Biochemist: The target is a single domain-containing protein from Muscinae flies, possibly just one domain of it: MFHKQYIVAILLLALLAPTIKARDFQSYGHKKHPTLDDHCYFKDHNLTIKVNETIFPTNIEDYCYKMFCRRFEDDYVIDVSFCPGATLVCGKRDYSKPFPECCGICE

The starting binder is an antibody Fv: VH: QVQLVQSGAEVKKPGSSVKVSCKASGYNFTFGLMHWVRQAPGQGLEWIGVIDPGEGKTAYNQKFKGRATITADKSTSTAYMELSSLRSEDTAVYYCARELILDFGAIYGLDVWGQGTLVTVSS VL: QIQLTQSPSSLSASVGDRVTITCSASSSVKSVYWYQQKPGKAPKAWIYKTSNLASGVPSRFSGSGSGTDYTLTISSLQPEDFATYYCQQWDDVPATFGGGTKVEIK

Co-folded model of the target and the binder:
């Protein structure tokens, strides 16, 4: 229930501005791929994301994210969803699994 | 400049409660977790628990469950730790310490600590 | 539930000596964190994620290890390194600290 409402709110925020900062969500501008058109590039771990596509990196230590590439005006933006702070408090992350399963579970 | 400022020293009688405050400044309070750690005189560090100030959720060392209550007030950027049913072995310096919720990759541990609050439990 | 055992509990060494402090975990952990504490002061973050120096930490400090065995090394001990060093793990709740290693200068 809350997950679907939260996703809708994130999408609305992403459409309004290229850089929106909330605790569990961050948009990162200036992410144009250096050689490929219609791709975002995230320099850490050389992640490449096609425009309008989402990746869920796995098997990268400390990476439990949902990453979405989009255009905004003349810029390339990556929207990143993070694990909720609560899973850092009471959950154990498993980086072999995609977001959100990598975040762990509060018991 | 990031800073954690704690309330002053306290002298308490056995069986009473103490509430220590930790006021954060220099960063967005909800972008970090707040930990509580204590140190008895001449002893090592002991983790009490942690709060996520954005969601109010907590985790505790089971040793302190039932006696420790960690809270946060977003409007004043202040975390609190209350310890009830005090005993002489609860005499210690109590620290708050920040863990950043980072955008990517780097987890710096408890990167900023308060100055400590001495709580003395004596009859 | 993960216990961290530091060795030695204390040591005395001369300026210029190489000093090694160990931290052994009761079960495998992904990394450990190190803190320096001087008498009467709060601990300071010193090494994060096993081997990364915190801001302002001199390059004579290094950290290494994996699994259950971790070390902090001071390549050439200086008088300002007199302190107690604690390791910490965060793989499981509760977070736990090692018992500390007190480093004294002869």
């Amino acid at each position: 229930m809350f997950h679907k409402q939260y996703i809708v709110a994130i999408l609305l925020l992403a459409l309004l501005a290229p850089t929106i900062k909330a605790r569990d969500f961050q948009s990162y501008g200036h992410k144009k791929h250096p050689t490929l058109d219609d791709h975002c590039y995230f320099k850490d771990h050389n992640l490449t994301i096609k425009v309008n596509e989402t990746i869920f990196p796995t098997n990268i230590e400390d990476y439990c994210y949902k990453m979405f590439c989009r255009r905004f005006e003349d810029d390339y933006v990556i929207d990143v969803s993070f694990c909720p702070g609560a899973t850092l408090v009471c959950g154990k992350r498993d980086y072999s699994k995609p977001f959100p399963e990598c975040c762990g579970i509060c018991e | 400049q990031v800073q954690l400022v704690q309330s002053g020293a306290e002298v308490k009688k056995p069986g009473s409660s103490v509430k220590v405050s930790c006021k954060a400044s220099g960063y967005n309070f909800t972008f970090g977790l707040m930990h509580w750690v204590r140190q008895a005189p001449g002893q090592g560090l002991e983790w009490i628990g942690v709060i996520d100030p954005g969601e109010g959720k907590t985790a505790y060392n089971q040793k302190f469950k039932g006696r420790a209550t960690i809270t946060a007030d977003k409007s004043t950027s202040t975390a609190y730790m209350e310890l009830s049913s005090l005993r002489s072995e609860d005499t210690a310096v109590y620290y708050c310490a920040r863990e950043l919720i980072l955008d990517f990759g780097a987890i710096y541990g408890l990167d900023v600590w308060g100055q400590g609050t001495l709580v003395t439990v004596s009859s | 539930q993960i216990q961290l055992t530091q060795s030695p509990s204390s040591l005395s060494a001369s300026v210029g000596d190489r000093v090694t402090i160990t931290c052994s975990a009761s079960s495998s952990v992904k990394s450990v964190y190190w803190y320096q504490q001087k008498p009467g002061k709060a601990p300071k973050a010193w090494i994060y994620k096993t081997s990364n120096l915190a801001s302002g930490v001199p390059s004579r400090f290094s950290g290494s290890g994996s699994g259950t065995d971790y070390t902090l090394t001071i390549s050439s001990l200086q008088p300002e390194d007199f302190a107690t060093y604690y390791c910490q793990q965060w793989d499981d709740v509760p977070a736990t600290f090692g018992g500390g290693t007190k480093v004294e200068i002869k």

Where do they meet?

Structural biologist: All the structures and binding effects here are computed predictions, not laboratory measurements. Numbering is sequential along each chain; binder residues are marked VH or VL, and unmarked ones are the target's.

VH Phe104, in CDR-H3, sits among the target's Tyr28, Phe42, Tyr63, Tyr65, Met67 and Val80. VH Leu33, VH Val50, VH Asp52 and VH Ile101 line the stretch from Gly85 to Val89. VL Lys49 forms a salt bridge with Asp62, and VL Asp92 another with Lys92.

Biochemist: In the first trial, might isoleucine in place of VH Asp103, with serine in place of VL Lys30, be expected to bind more poorly?

Structural biologist: Yes, poorer binding is expected. The aspartate grazes Phe82, and the lysine brushes Glu61, Arg93 and Tyr95. Such light contacts don't explain the loss, and the variant cannot be placed reliably. The start remains the template, meaning the best design so far.

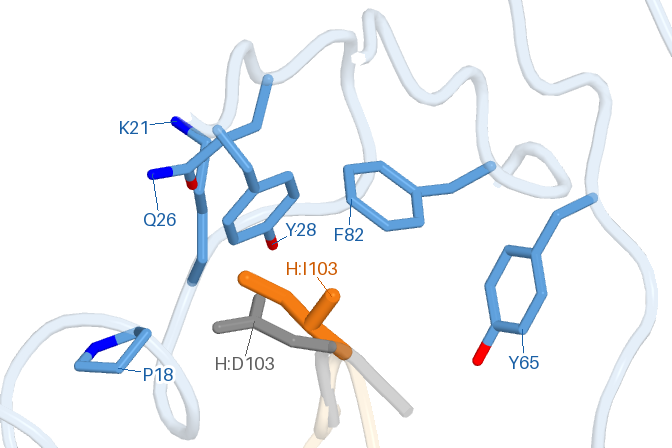
Isoleucine (orange) in place of VH Asp103 (gray), with target residues including Tyr28, Tyr65 and Phe82 in blue. Dashes in these pictures mark polar contacts in a single prediction; a bond that most other predictions lack is treated as absent in the text.

Biochemist: What are tyrosine in place of VH Asp52 and proline in place of VH Asp103 likely to do to binding?

Structural biologist: Likely enhance it. In CDR-H2, tyrosine gives up a salt bridge to Arg23 and a hydrogen bond to Ala86, but hydrogen-bonds to Arg23 and lies against it and Gly85. The proline rests on Phe82 and may stiffen CDR-H3. The binder shifts, bringing VL Trp90 onto Val89 and VL Val93 onto Cys90. Both changes enter the template, with their contributions unseparated.

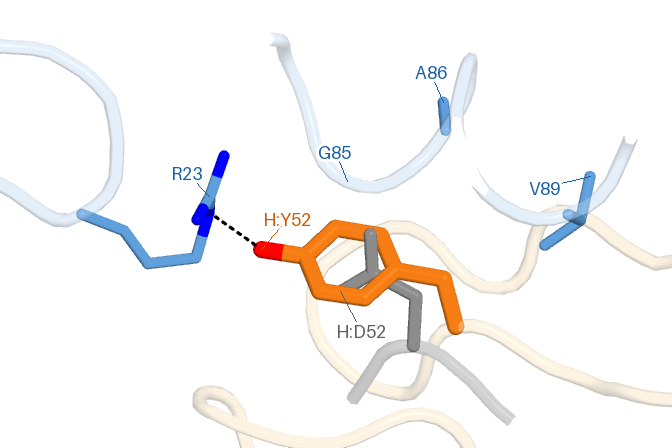
Tyrosine in place of VH Asp52, with target Arg23, Gly85, Ala86 and Val89.

Biochemist: Were the binder to carry tyrosine in place of VH Phe104 and glutamine in place of VL Lys30, how would it fare?

Structural biologist: Likely far worse than the template. The phenylalanine occupies the aromatic pocket, and the lysine touches Asp94. No dependable arrangement emerges for the variant. Burying a hydroxyl could be costly, though the glutamine may contribute.

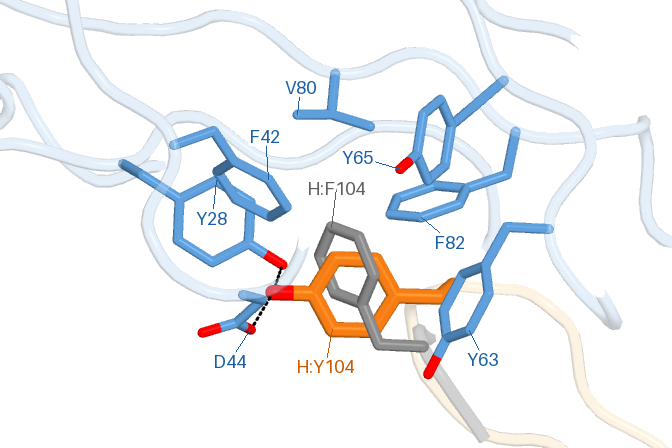
Tyrosine in place of VH Phe104, with target Tyr28, Phe42, Asp44, Tyr63 and Tyr65.

Biochemist: Does arginine in place of VL Lys30 give the target a stronger partner?

Structural biologist: No, an equivalent one is predicted. This CDR-L1 residue trades contact with Asp94 for a hydrogen bond to the Arg93 backbone, while VH Phe104 loses Val80. Either long, positive side chain seems acceptable, and the template keeps lysine.

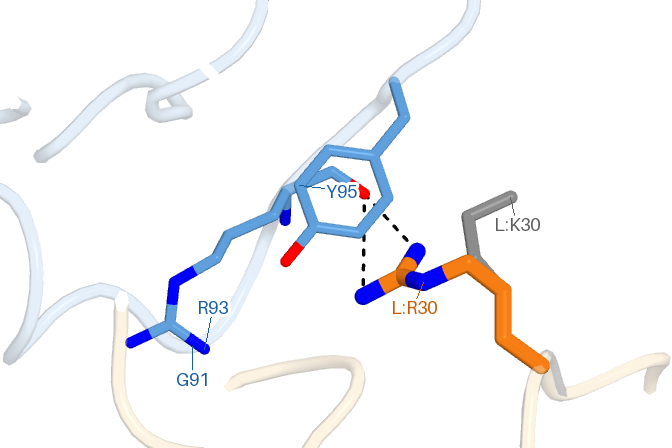
Arginine in place of VL Lys30, the old binder overlaid on the new pose, with target Gly91, Arg93 and Tyr95.

Biochemist: Might tyrosine in place of VH Ala59, plus asparagine in place of VH Phe104, weaken binding?

Structural biologist: Yes, far poorer binding is expected. The alanine lies against Val89, where tyrosine may be too big, and a small polar asparagine seems ill suited to the aromatic pocket. Either could be responsible, and the variant's placement is uncertain.

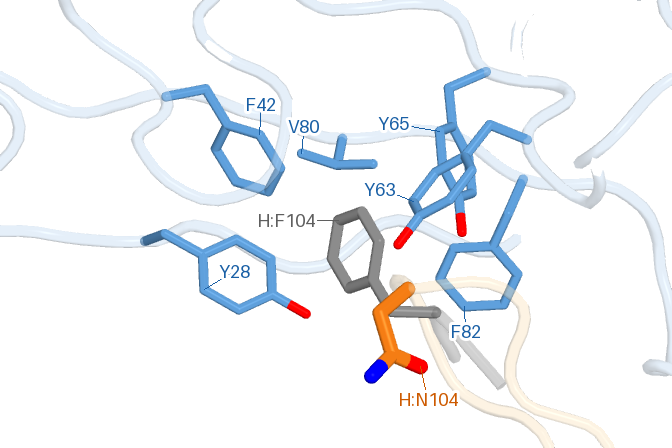
Asparagine in place of VH Phe104, with target Tyr28, Phe42, Tyr63 and Tyr65.

Biochemist: What's tryptophan in place of VH Leu33 likely to do to binding?

Structural biologist: Likely diminish it greatly. This CDR-H1 leucine nestles against Leu88 and Val89. With tryptophan the binder finds no convincing position, suggesting that the double ring is too bulky there.

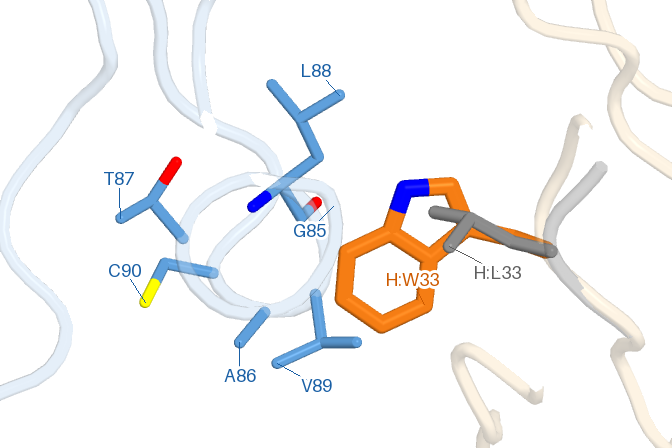
Tryptophan in place of VH Leu33, overlaid on the earlier pose, with target Gly85 through Cys90.

Biochemist: How would the binder fare with serine in place of VH Gly32 and arginine in place of VL Lys30?

Structural biologist: Likely worse than the template. Neither glycine nor serine touches the target consistently. The arginine reaches Arg93 and Tyr95, while VH Phe104 loses Val80 and Phe82. Because arginine alone is neutral, suspicion falls on the serine, which may alter the shape of CDR-H1.

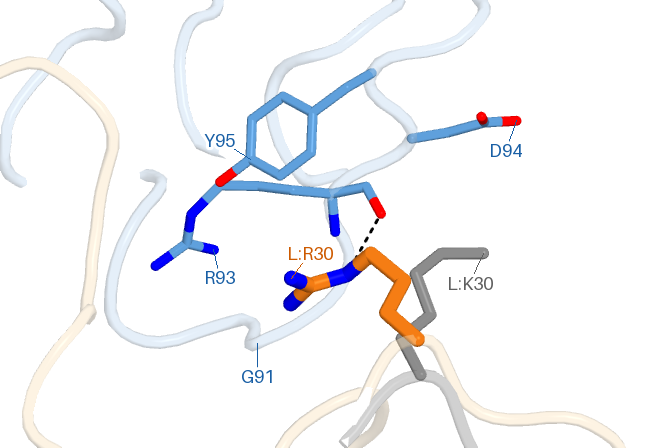
Arginine in place of VL Lys30, with target Arg93, Asp94 and Tyr95.

Biochemist: Could you check whether histidine in place of VH Lys57 makes a stronger partner?

Structural biologist: Yes, a far stronger one is predicted. The CDR-H2 lysine touches Ala86 and Val89; histidine keeps both, adds Gly85 and hydrogen-bonds to the Ala86 backbone. A compact polar ring plausibly suits this exposed backbone better than a flexible chain. Elsewhere, the VH Ile107 backbone bonds to Asp62, and VL Lys30 pairs with Asp94. Histidine joins the template.

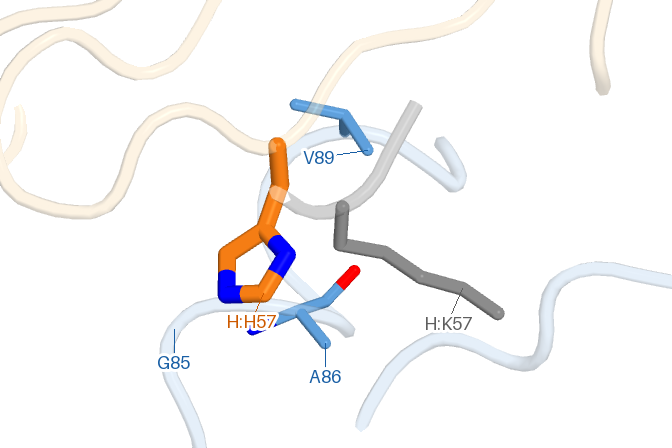
Histidine in place of VH Lys57, with target Gly85, Ala86 and Val89.

Biochemist: On this template, might tryptophan in place of VH Leu33 bind more poorly?

Structural biologist: Yes, much poorer binding is expected. Leucine contacts Leu88, whereas tryptophan also reaches Pro84, Ile105 and the Phe82 backbone, but with the binder docked differently. Its extra contacts apparently come at the expense of the overall fit.

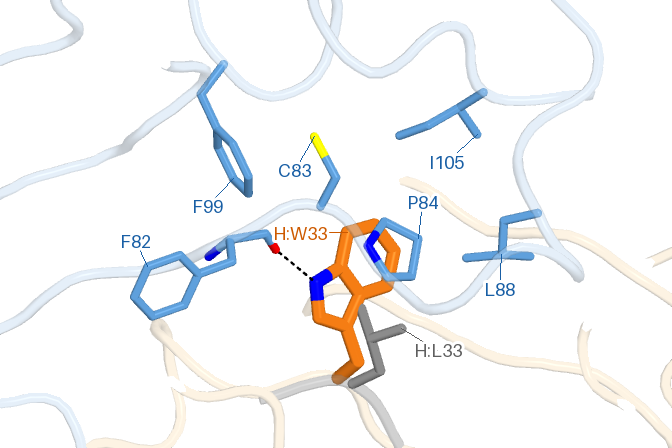
Tryptophan in place of VH Leu33, the old binder overlaid on the new pose, with target Phe82, Pro84, Leu88 and Ile105.

Biochemist: What should methionine in place of VH Val50 and glutamine in place of VH His57 do to binding?

Structural biologist: Likely diminish it sharply. Methionine still meets Val89, but glutamine lacks histidine's contact with Gly85 and its bond to Ala86. The binder moves, and VH Tyr52 leaves Leu88. Losing histidine is a plausible cause, although methionine's length could also matter.

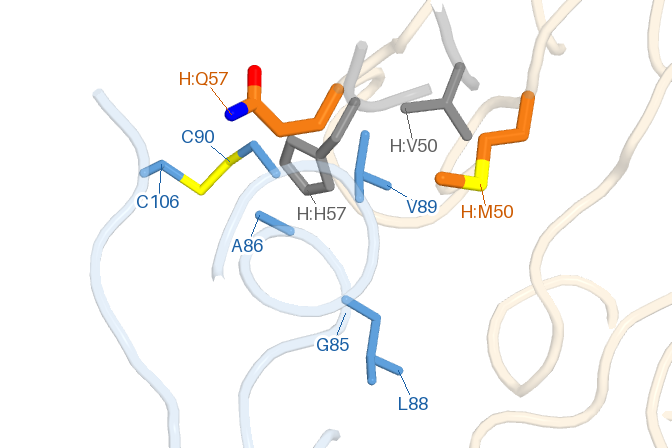
Glutamine in place of VH His57 and methionine in place of VH Val50, with target Gly85, Ala86, Leu88 and Val89.

Biochemist: Were it to carry tryptophan in place of VH Ile51 and serine in place of VH Pro103, how would it compare?

Structural biologist: Likely far worse than the template. The isoleucine only skims Val89, the proline leans on Phe82, and the variant has no trustworthy docking. Tryptophan might distort CDR-H2, or serine might loosen CDR-H3.

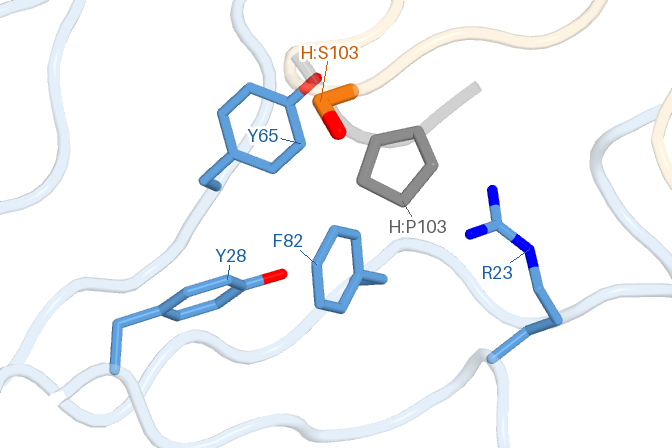
Serine in place of VH Pro103, overlaid on the earlier pose, with target Tyr28, Tyr65 and Phe82.

Biochemist: Do arginine in place of VH Tyr108 and lysine in place of VL Ser31 give the target a stronger partner?

Structural biologist: Yes, a stronger one is predicted. The CDR-H3 tyrosine has no lasting contact, whereas arginine hydrogen-bonds to the Leu88 backbone. Lysine, like serine, hardly reaches Glu61, though its charge may complement that acidic patch. VL Asp92 gains a salt bridge to Lys92, while VH Pro103 leaves Phe82. Both changes go into the template, and neither can take sole credit.

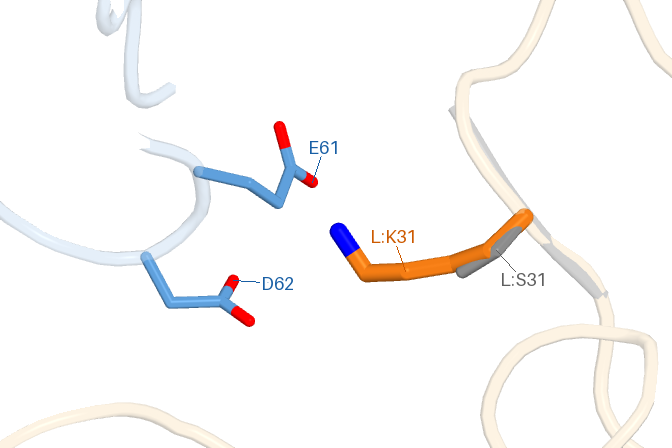
Lysine in place of VL Ser31, the old binder overlaid on the new pose, with target Glu61 and Asp62.

Biochemist: Might arginine in place of VH Tyr52, with threonine in place of VL Val93, bind more poorly?

Structural biologist: Yes, far poorer binding is expected. Arginine keeps tyrosine's contacts with Gly85 and Leu88 and bonds to the Gly85 backbone. Threonine replaces packing against Cys90 with a bond to its backbone. However, the binder shifts, and CDR-H3 loses a bond to Tyr65 and contact with Asp62, which may outweigh those gains.

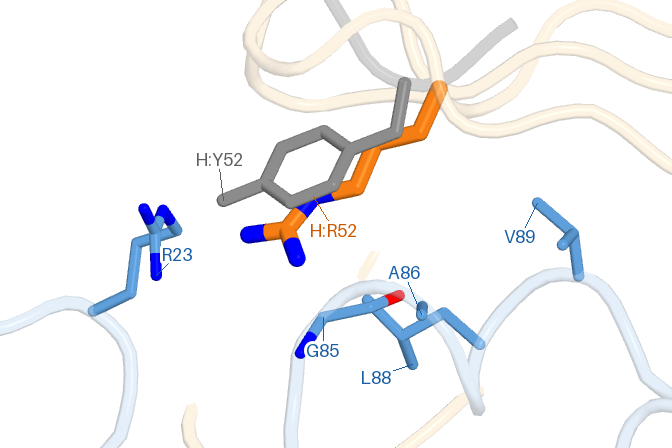
Arginine in place of VH Tyr52, with target Arg23, Gly85 and Leu88.

Biochemist: What are glutamate in place of VH Ala59 and valine in place of VH Gly105 likely to do?

Structural biologist: Likely diminish binding. Glutamate retains alanine's contact with Val89 but puts a charge beside that nonpolar residue. Valine loses glycine's backbone bond to Tyr65, although its neighbours pick up bonds as the binder moves. Either change could be the costly one.

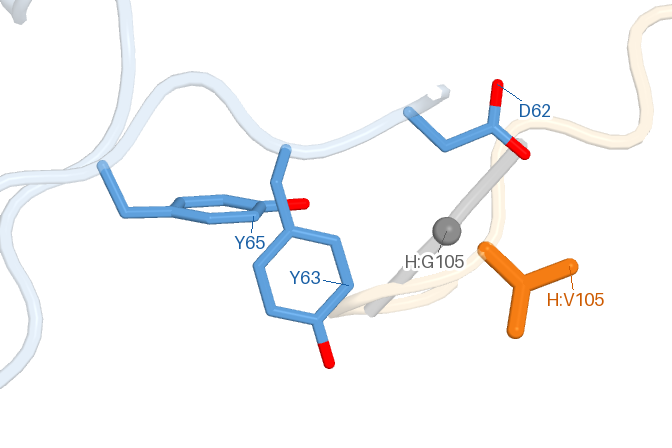
Valine in place of VH Gly105, with target Asp62, Tyr63 and Tyr65.

Biochemist: With leucine in place of VH Arg108 and serine in place of VL Asp92, how would the binder fare?

Structural biologist: Likely far worse than the template. Leucine's side chain cannot make arginine's hydrogen bond to Leu88, and serine forfeits the salt bridge to Lys92, merely brushing Cys90. These polar links vanish together, so their separate worth is unknown.

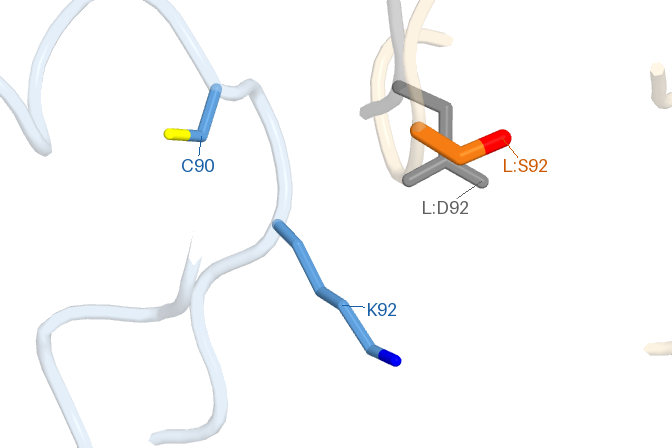
Serine in place of VL Asp92, with target Cys90 and Lys92.

Biochemist: Could you check whether leucine in place of VH Phe104 makes a stronger partner?

Structural biologist: No, a far weaker one is predicted. Leucine still touches Tyr28, Phe42, Tyr63 and Tyr65, but misses Val80 and Phe82. As this is the only change, it suggests that being hydrophobic is insufficient: the pocket seems to need the ring's reach and flat face.

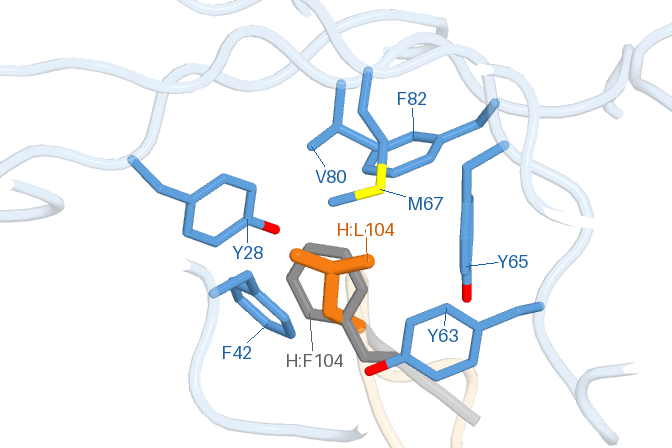
Leucine in place of VH Phe104, with target Tyr28, Phe42, Tyr63, Tyr65, Val80 and Phe82.

Biochemist: Might aspartate in place of VH Glu55 be expected to bind more poorly?

Structural biologist: Yes, it is expected to bind much more poorly. The glutamate sits near Asp24, a like charge, whereas the shorter aspartate bonds to the Gly85 backbone. The binder shifts, VH His57 loses its bond to Ala86, and VH Phe104 loses Tyr63 and Tyr65. The new local bond may pull more valuable contacts out of alignment.

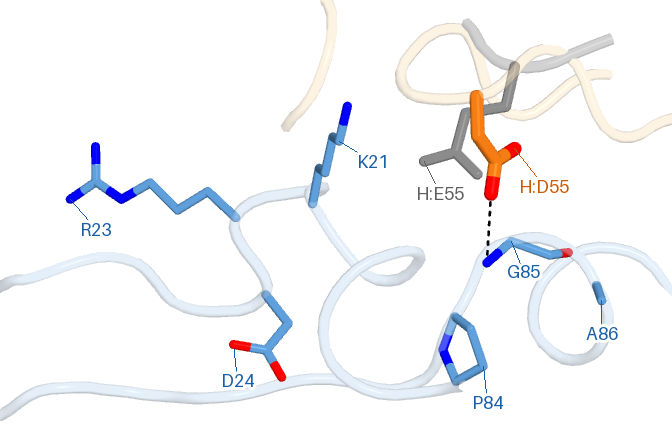
Aspartate in place of VH Glu55, with target Arg23, Asp24, Gly85 and Ala86.

Biochemist: Which design comes out best overall?

Structural biologist: The template carrying VH Tyr52, VH His57, VH Pro103, VH Arg108 and VL Lys31. Its interface is confidently modelled, and it is predicted to bind far better than the start: VH: QVQLVQSGAEVKKPGSSVKVSCKASGYNFTFGLMHWVRQAPGQGLEWIGVIYPGEGHTAYNQKFKGRATITADKSTSTAYMELSSLRSEDTAVYYCARELILPFGAIRGLDVWGQGTLVTVSS VL: QIQLTQSPSSLSASVGDRVTITCSASSSVKKVYWYQQKPGKAPKAWIYKTSNLASGVPSRFSGSGSGTDYTLTISSLQPEDFATYYCQQWDDVPATFGGGTKVEIK

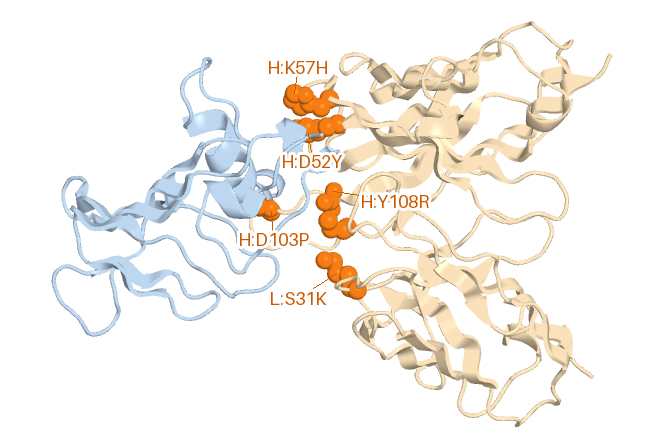
The final complex, with the target pale blue, the binder pale orange and side chains that differ from the start as orange spheres.

Biochemist: So what does this target want from a binder?

Structural biologist: The predictions favor phenylalanine at VH 104 in the aromatic pocket, and histidine at VH 57 bonding to the Ala86 backbone. Around Leu88 and Val89 they favor modest nonpolar side chains: VH Leu33, VH Val50 and VH Ala59. Paired changes also support tyrosine at VH 52, proline at VH 103, glycine at VH 105, arginine at VH 108 reaching the Leu88 backbone, lysine at VL 31, and aspartate at VL 92 opposite Lys92.

They disfavor tryptophan at VH 33, a smaller or more polar residue at VH 104, and shortening VH Glu55 to aspartate. Designs tend to rank best when they hold the pocket and the Gly85 to Val89 stretch together, so an added contact should be judged by what it displaces.